Substitutions in a minibinder designed against a RidA family protein

The target is a protein of the RidA/YER057c/UK114 family. Its binding site is a face of β-sheet with adjoining loops, against which the 73-residue binder lays three helices. Nothing here is measured in the laboratory: the structures are predicted, and each effect is judged by how the model scores the interface.

Target sequence: MNIQRMQTNDRLSGAVSFGELVFLSGQVPTNRSLDVAGQTIEVLAKIDSLLAEAGSDRNRLLSAQIWLKNIEQDFAAMNQEWINWLPQDCAPARATVEARLASGDVLVEIMVIAARAS

Starting binder sequence: MSEFERERREFARNMWPIIKEELEKGELEELYELLRELAREAKENGEDNSAAQFALLAAYVEEAMEIRERRKR

Round 1 tests M15Y+Q53W. Binder M15 rests on target I113, and binder Q53 lies against target Q65, W67 and M111. The variant scores below the starting design. The model cannot place it reliably; the aromatic rings may crowd the sheet, but neither substitution can be singled out.

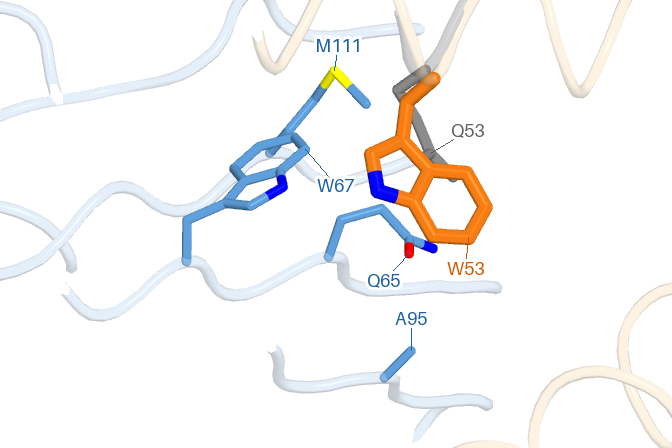
Q53W beside target Q65, W67, A95 and M111, with the old side chain gray, the new one orange and target residues blue. The close-ups each come from a single predicted structure, whose polar contacts are dashed; the description keeps to bonds found in a majority of the models.

Round 2 makes L31F in helix 2, where the leucine touches target F18 and F23. The modelled interaction gets much weaker. No dependable arrangement emerges, which suggests that another ring fits poorly beside these target phenylalanines.

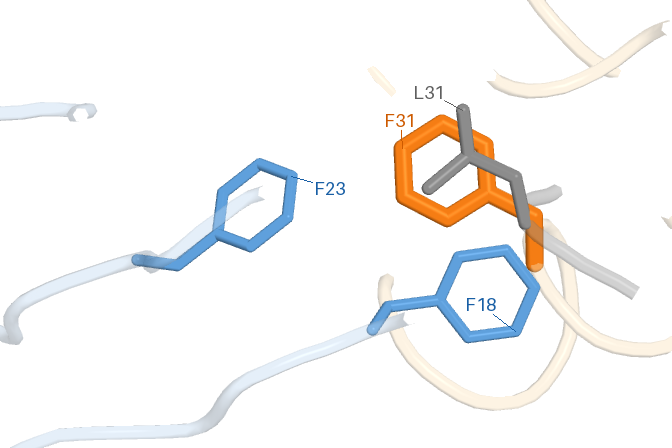
L31F with target F18 and F23.

Round 3 introduces N49M in helix 3. The asparagine contacts target W67 and hydrogen-bonds to target E109 and the backbone of target R100. Predicted binding is greatly reduced, and the binder's position becomes uncertain. A methionine side chain cannot replace the amide's hydrogen bonds, a likely cause.

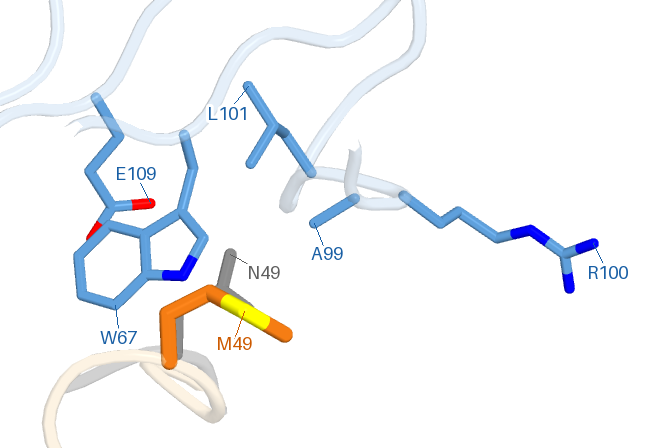
N49M among target W67, A99, R100, L101 and E109.

Round 4 applies L38W+E41Y to helix 2. Binder L38 meets target V16, while binder E41 forms a salt bridge with target R5. The pair comes out far behind in the prediction, without a trustworthy complex. Added bulk, loss of the charge pair or both could be responsible.

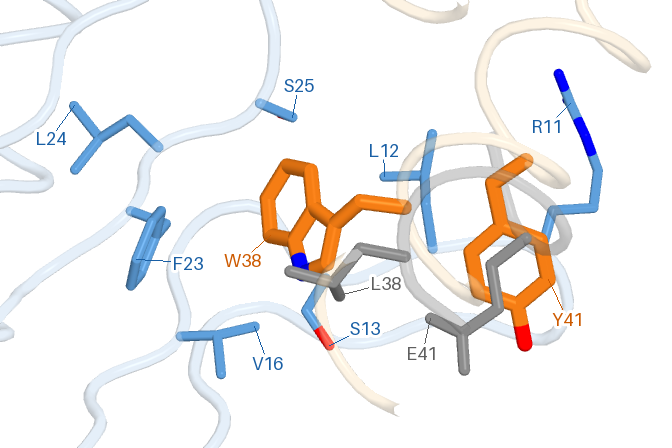
L38W+E41Y near target R11, L12, V16, F23 and S25.

Round 5 tests E37N+L57P. Binder E37 grazes target R5, and binder L57, in helix 3, sits on target F23 and I113. By the score the variant is far inferior, and its placement is unresolved. Proline may disrupt the helix, although its effect is not separated from that of E37N.

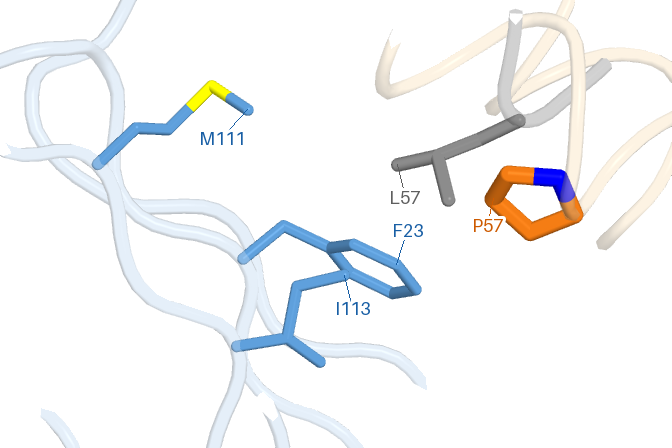
L57P with target F23, M111 and I113.

Round 6 makes E7V in helix 1, replacing a glutamate that lies against target A95. The modelled interaction gets weaker. The valine contacts target V97 instead, and this nonpolar contact apparently does not compensate for losing the longer, charged side chain.

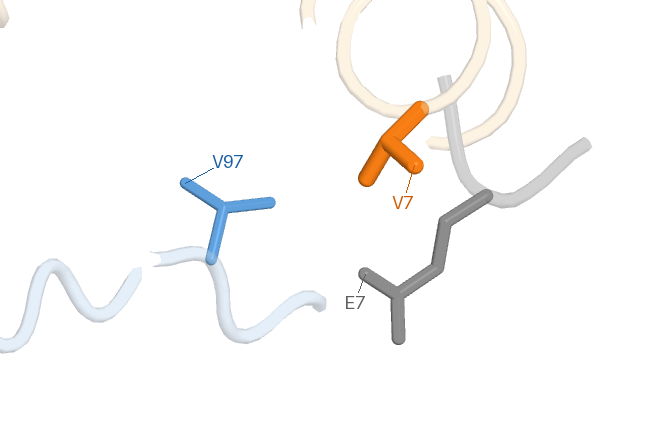
E7V near target V97, with the old binder superimposed on the new pose.

Round 7 tries L38Y alone, at the leucine that meets target V16. It scores far below the starting design. Again no binding mode is convincing, so the results with both tyrosine and tryptophan are consistent with limited room here.

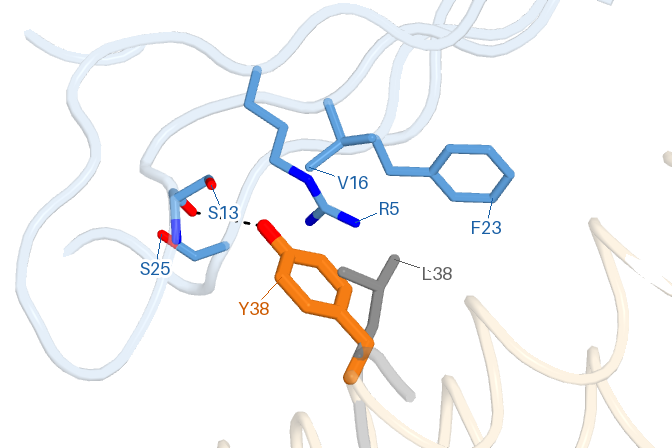
L38Y among target R5, S13, V16, F23 and S25.

Round 8 combines E41I+Q53I, replacing the partner of target R5 and the glutamine beside target Q65, W67 and M111. Predicted binding is sharply reduced, and the model cannot settle on a complex. Isoleucine offers neither charge nor side-chain hydrogen bonding, which could matter at either position.

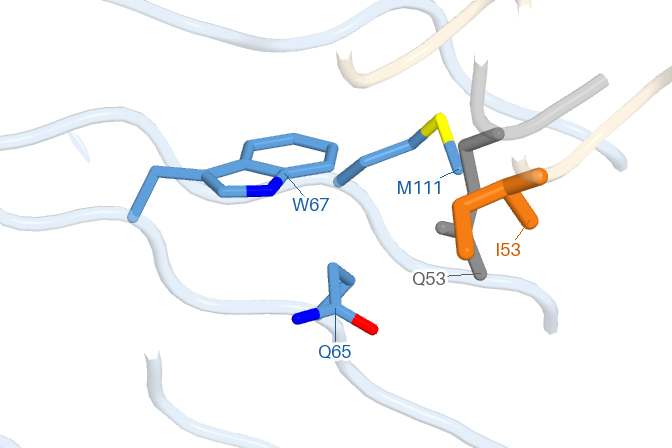
Q53I with target Q65, W67 and M111.

Round 9 tests E44D+D48Y, at binder positions with no persistent target contact. The variant comes out behind in the prediction. Binder D44 only brushes target R11, and binder Y48 finds no stable partner, so the contacts do not explain the decline.

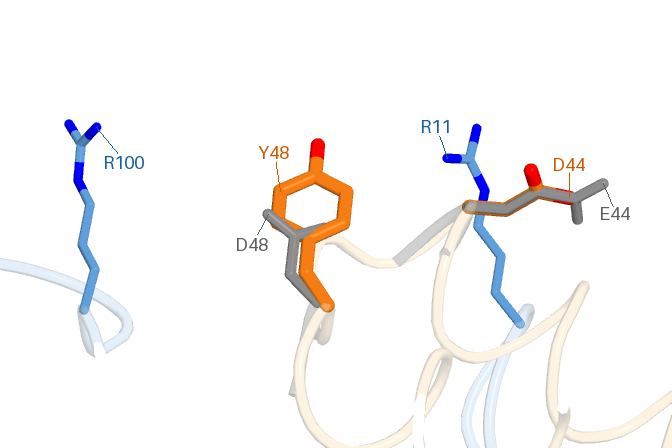
E44D+D48Y near target R11 and R100.

Round 10 makes L35W in helix 2, where the leucine rests on target F23. The variant is superior by the score and becomes the best design so far, carrying L35W forward. The tryptophan keeps that contact, and binder L34 now also reaches target F23. The larger ring plausibly completes the hydrophobic packing around this phenylalanine.

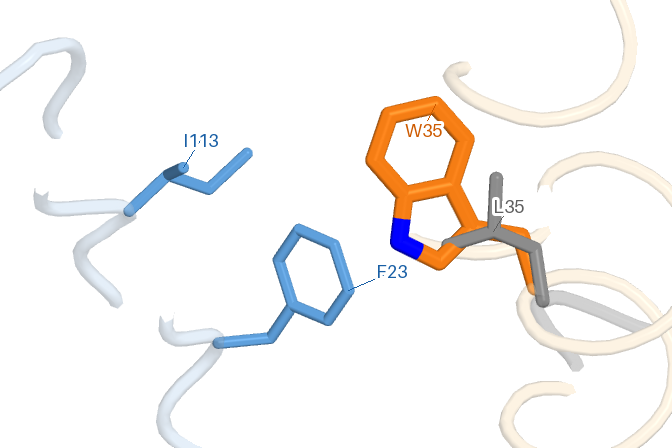
L35W beside target F23 and I113.

Round 11 adds E30Y+L34F to the L35W design. Binder E30 touches target M1 and F18, and binder L34 sits among target I3, V16, F18 and F23. The modelled interaction gets far weaker, leaving the binder's orientation in doubt. The closely surrounded position 34 may lack space for a ring, though E30Y could also contribute.

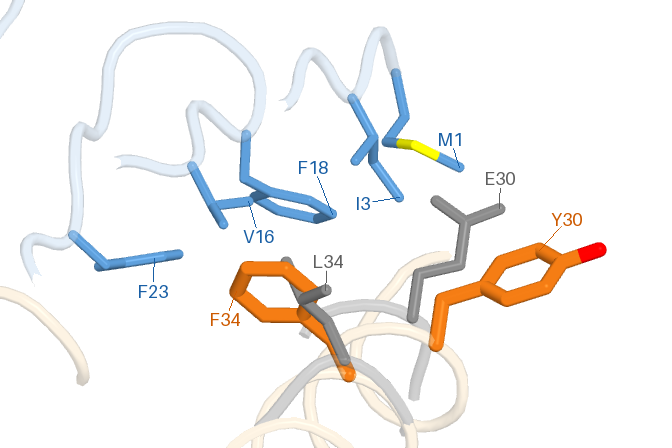
E30Y+L34F with target M1, I3, V16, F18 and F23, the variant superimposed on the earlier design's pose.

Round 12 tests L23F, at a helix 1 residue that has no lasting contact with the target. It scores below the best design so far. The phenylalanine makes no such contact either, leaving the result unexplained.

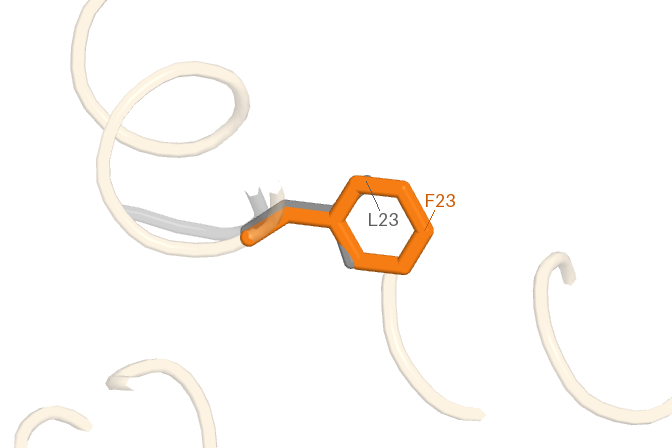
L23F, with no target residue near enough to draw.

Round 13 tries L31W, again replacing the leucine against target F18 and F23. The variant comes out far behind in the prediction and cannot be positioned with confidence. Both aromatic replacements thus fare poorly, suggesting a space sized for leucine.

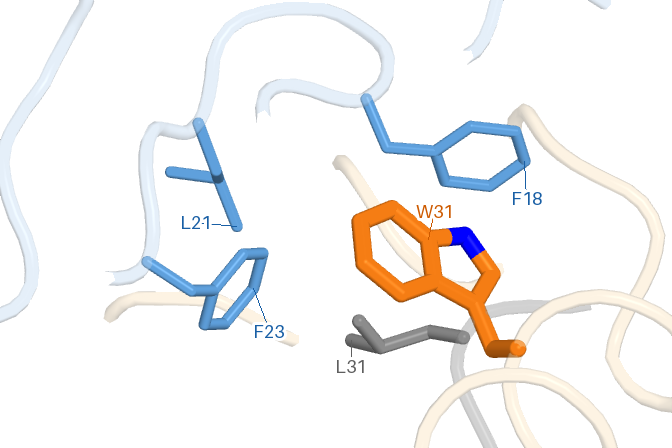
L31W beside target F18, L21 and F23.

Round 14 makes Q53N. In the best design so far, this glutamine hydrogen-bonds to target Q65 and lies against target Q65, W67 and M111. Predicted binding is greatly reduced. Asparagine retains those neighbours but not the hydrogen bond; binder E22 also loses target L21, and binder E27 loses target F18. An amide one methylene shorter probably lacks the necessary reach.

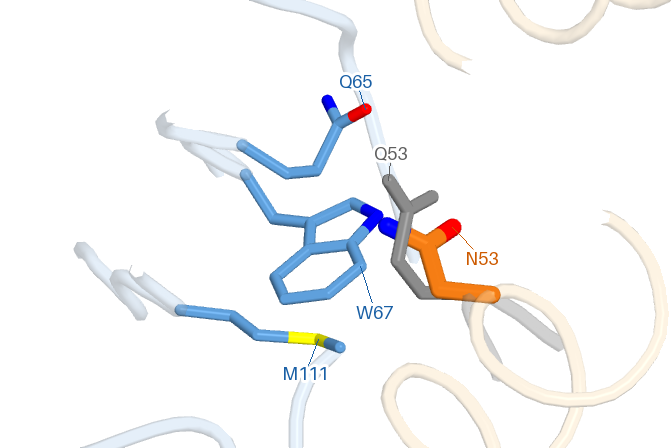
Q53N with target Q65, W67 and M111.

Round 15 applies F11W+P17E to helix 1. Binder F11 contacts target S63, A93, R94 and A95, whereas binder P17 has no regular target partner. The modelled interaction gets much stronger, and both substitutions join L35W in the best design so far. Binder W11 lies against target R94 and A95 and hydrogen-bonds to target S63 and the backbone of target A64, while binder E17 does not engage the target. Binder N14 gains a hydrogen bond to the backbone of target L62, although binder I18 loses target L62 and binder L57 loses target I113. The indole supplies a hydrogen-bond donor that phenylalanine lacks, and removing proline may regularize the helix. Either or both could account for the gain.

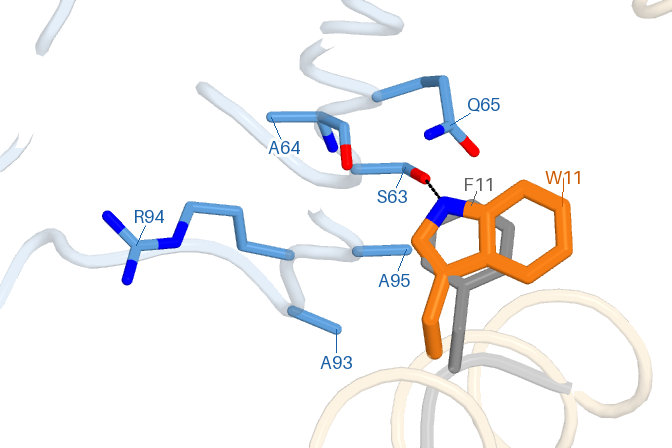
F11W among target S63, A64, Q65, A93, R94 and A95.

Round 16 tests R8M+N45A. Binder R8 skims target R94, A95 and V97, and binder N45 lightly touches target L12. The variant is far inferior by the score. Yet binder M8 settles on target A95, binder A45 contacts target R11 and L12 with a backbone hydrogen bond to the former, and binder I18 regains target L62. These added contacts do not account for the loss.

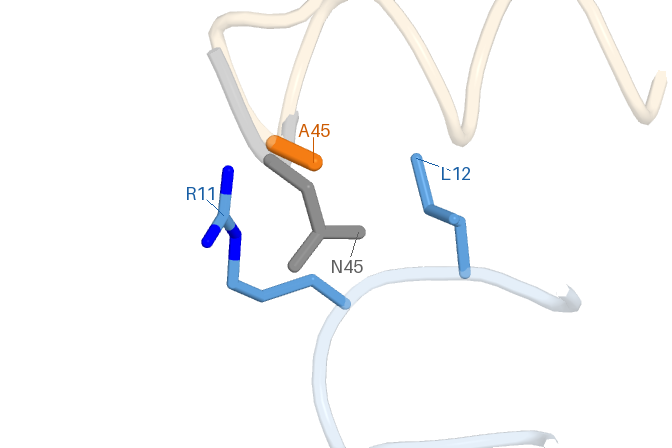
N45A beside target R11 and L12.

Round 17 repeats L23F, now alongside F11W+P17E+L35W, with the leucine still making no sustained target contact. Predicted binding is essentially unchanged, and the substitution is not kept. The phenylalanine also stays off the target. Binder E47 is no longer close to the like-charged target E109, without evident benefit.

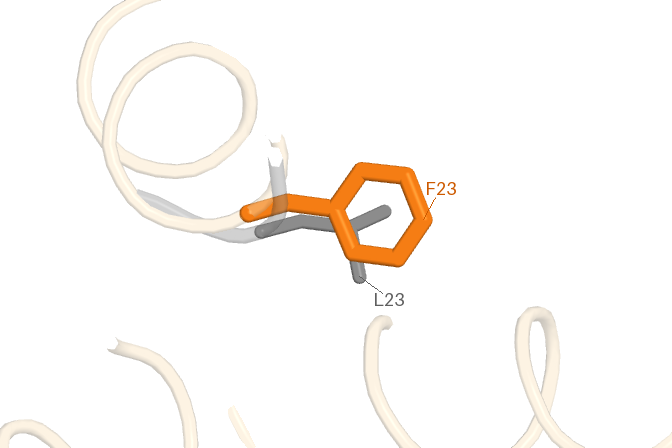
L23F, with no target residue within drawing distance.

Round 18 makes I18V in helix 1, where the isoleucine touches target L21. The variant scores below the best design so far. Valine keeps that contact and binder F54 reaches target S25, but binder W11 loses its hydrogen bond to the backbone of target A64. The smaller side chain may let helix 1 shift.

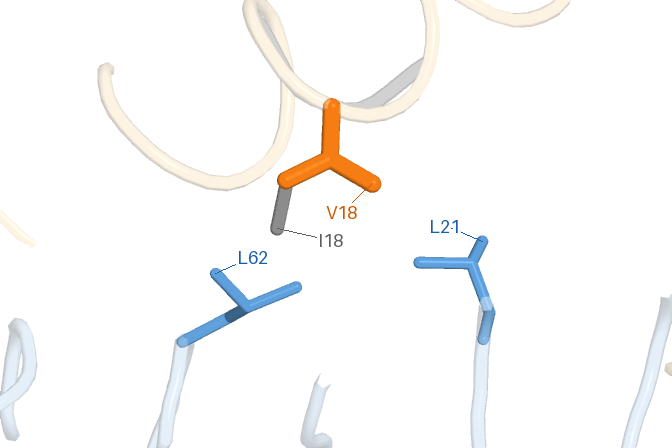
I18V near target L21 and L62.

The best design overall is F11W+P17E+L35W, which scores far above the starting design and has a confidently predicted interface.

Final binder sequence: MSEFERERREWARNMWEIIKEELEKGELEELYELWRELAREAKENGEDNSAAQFALLAAYVEEAMEIRERRKR

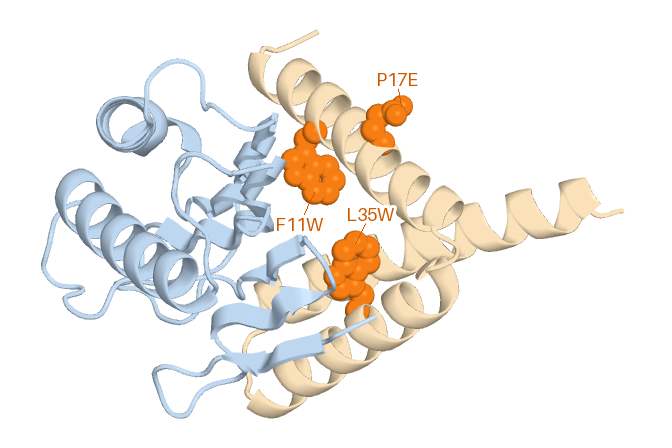
The whole final complex, with the target pale blue, the binder pale orange and the side chains of F11W+P17E+L35W as orange spheres.

The predictions favor a binder that covers target V16, F18 and F23 with closely fitted hydrophobic side chains: leucines at binder positions 31, 34 and 38, and tryptophan at 35. In helix 1 they favor tryptophan at 11, hydrogen-bonded to target S63 and A64, together with glutamate instead of proline at 17, a pair tested only jointly. Isoleucine is preferred to valine at binder position 18, and glutamate to valine at 7, where the final design forms a salt bridge with target R94.

The favored polar contacts also join binder N49 to target R100 and E109, binder Q53 to target Q65, and binder E41 to target R5, although E41 is never changed alone. The predictions disfavor aromatic rings at binder positions 31 and 38, methionine at 49 and a shorter amide at 53. Paired substitutions give less direct reason to avoid phenylalanine at binder position 34 and proline within helix 3.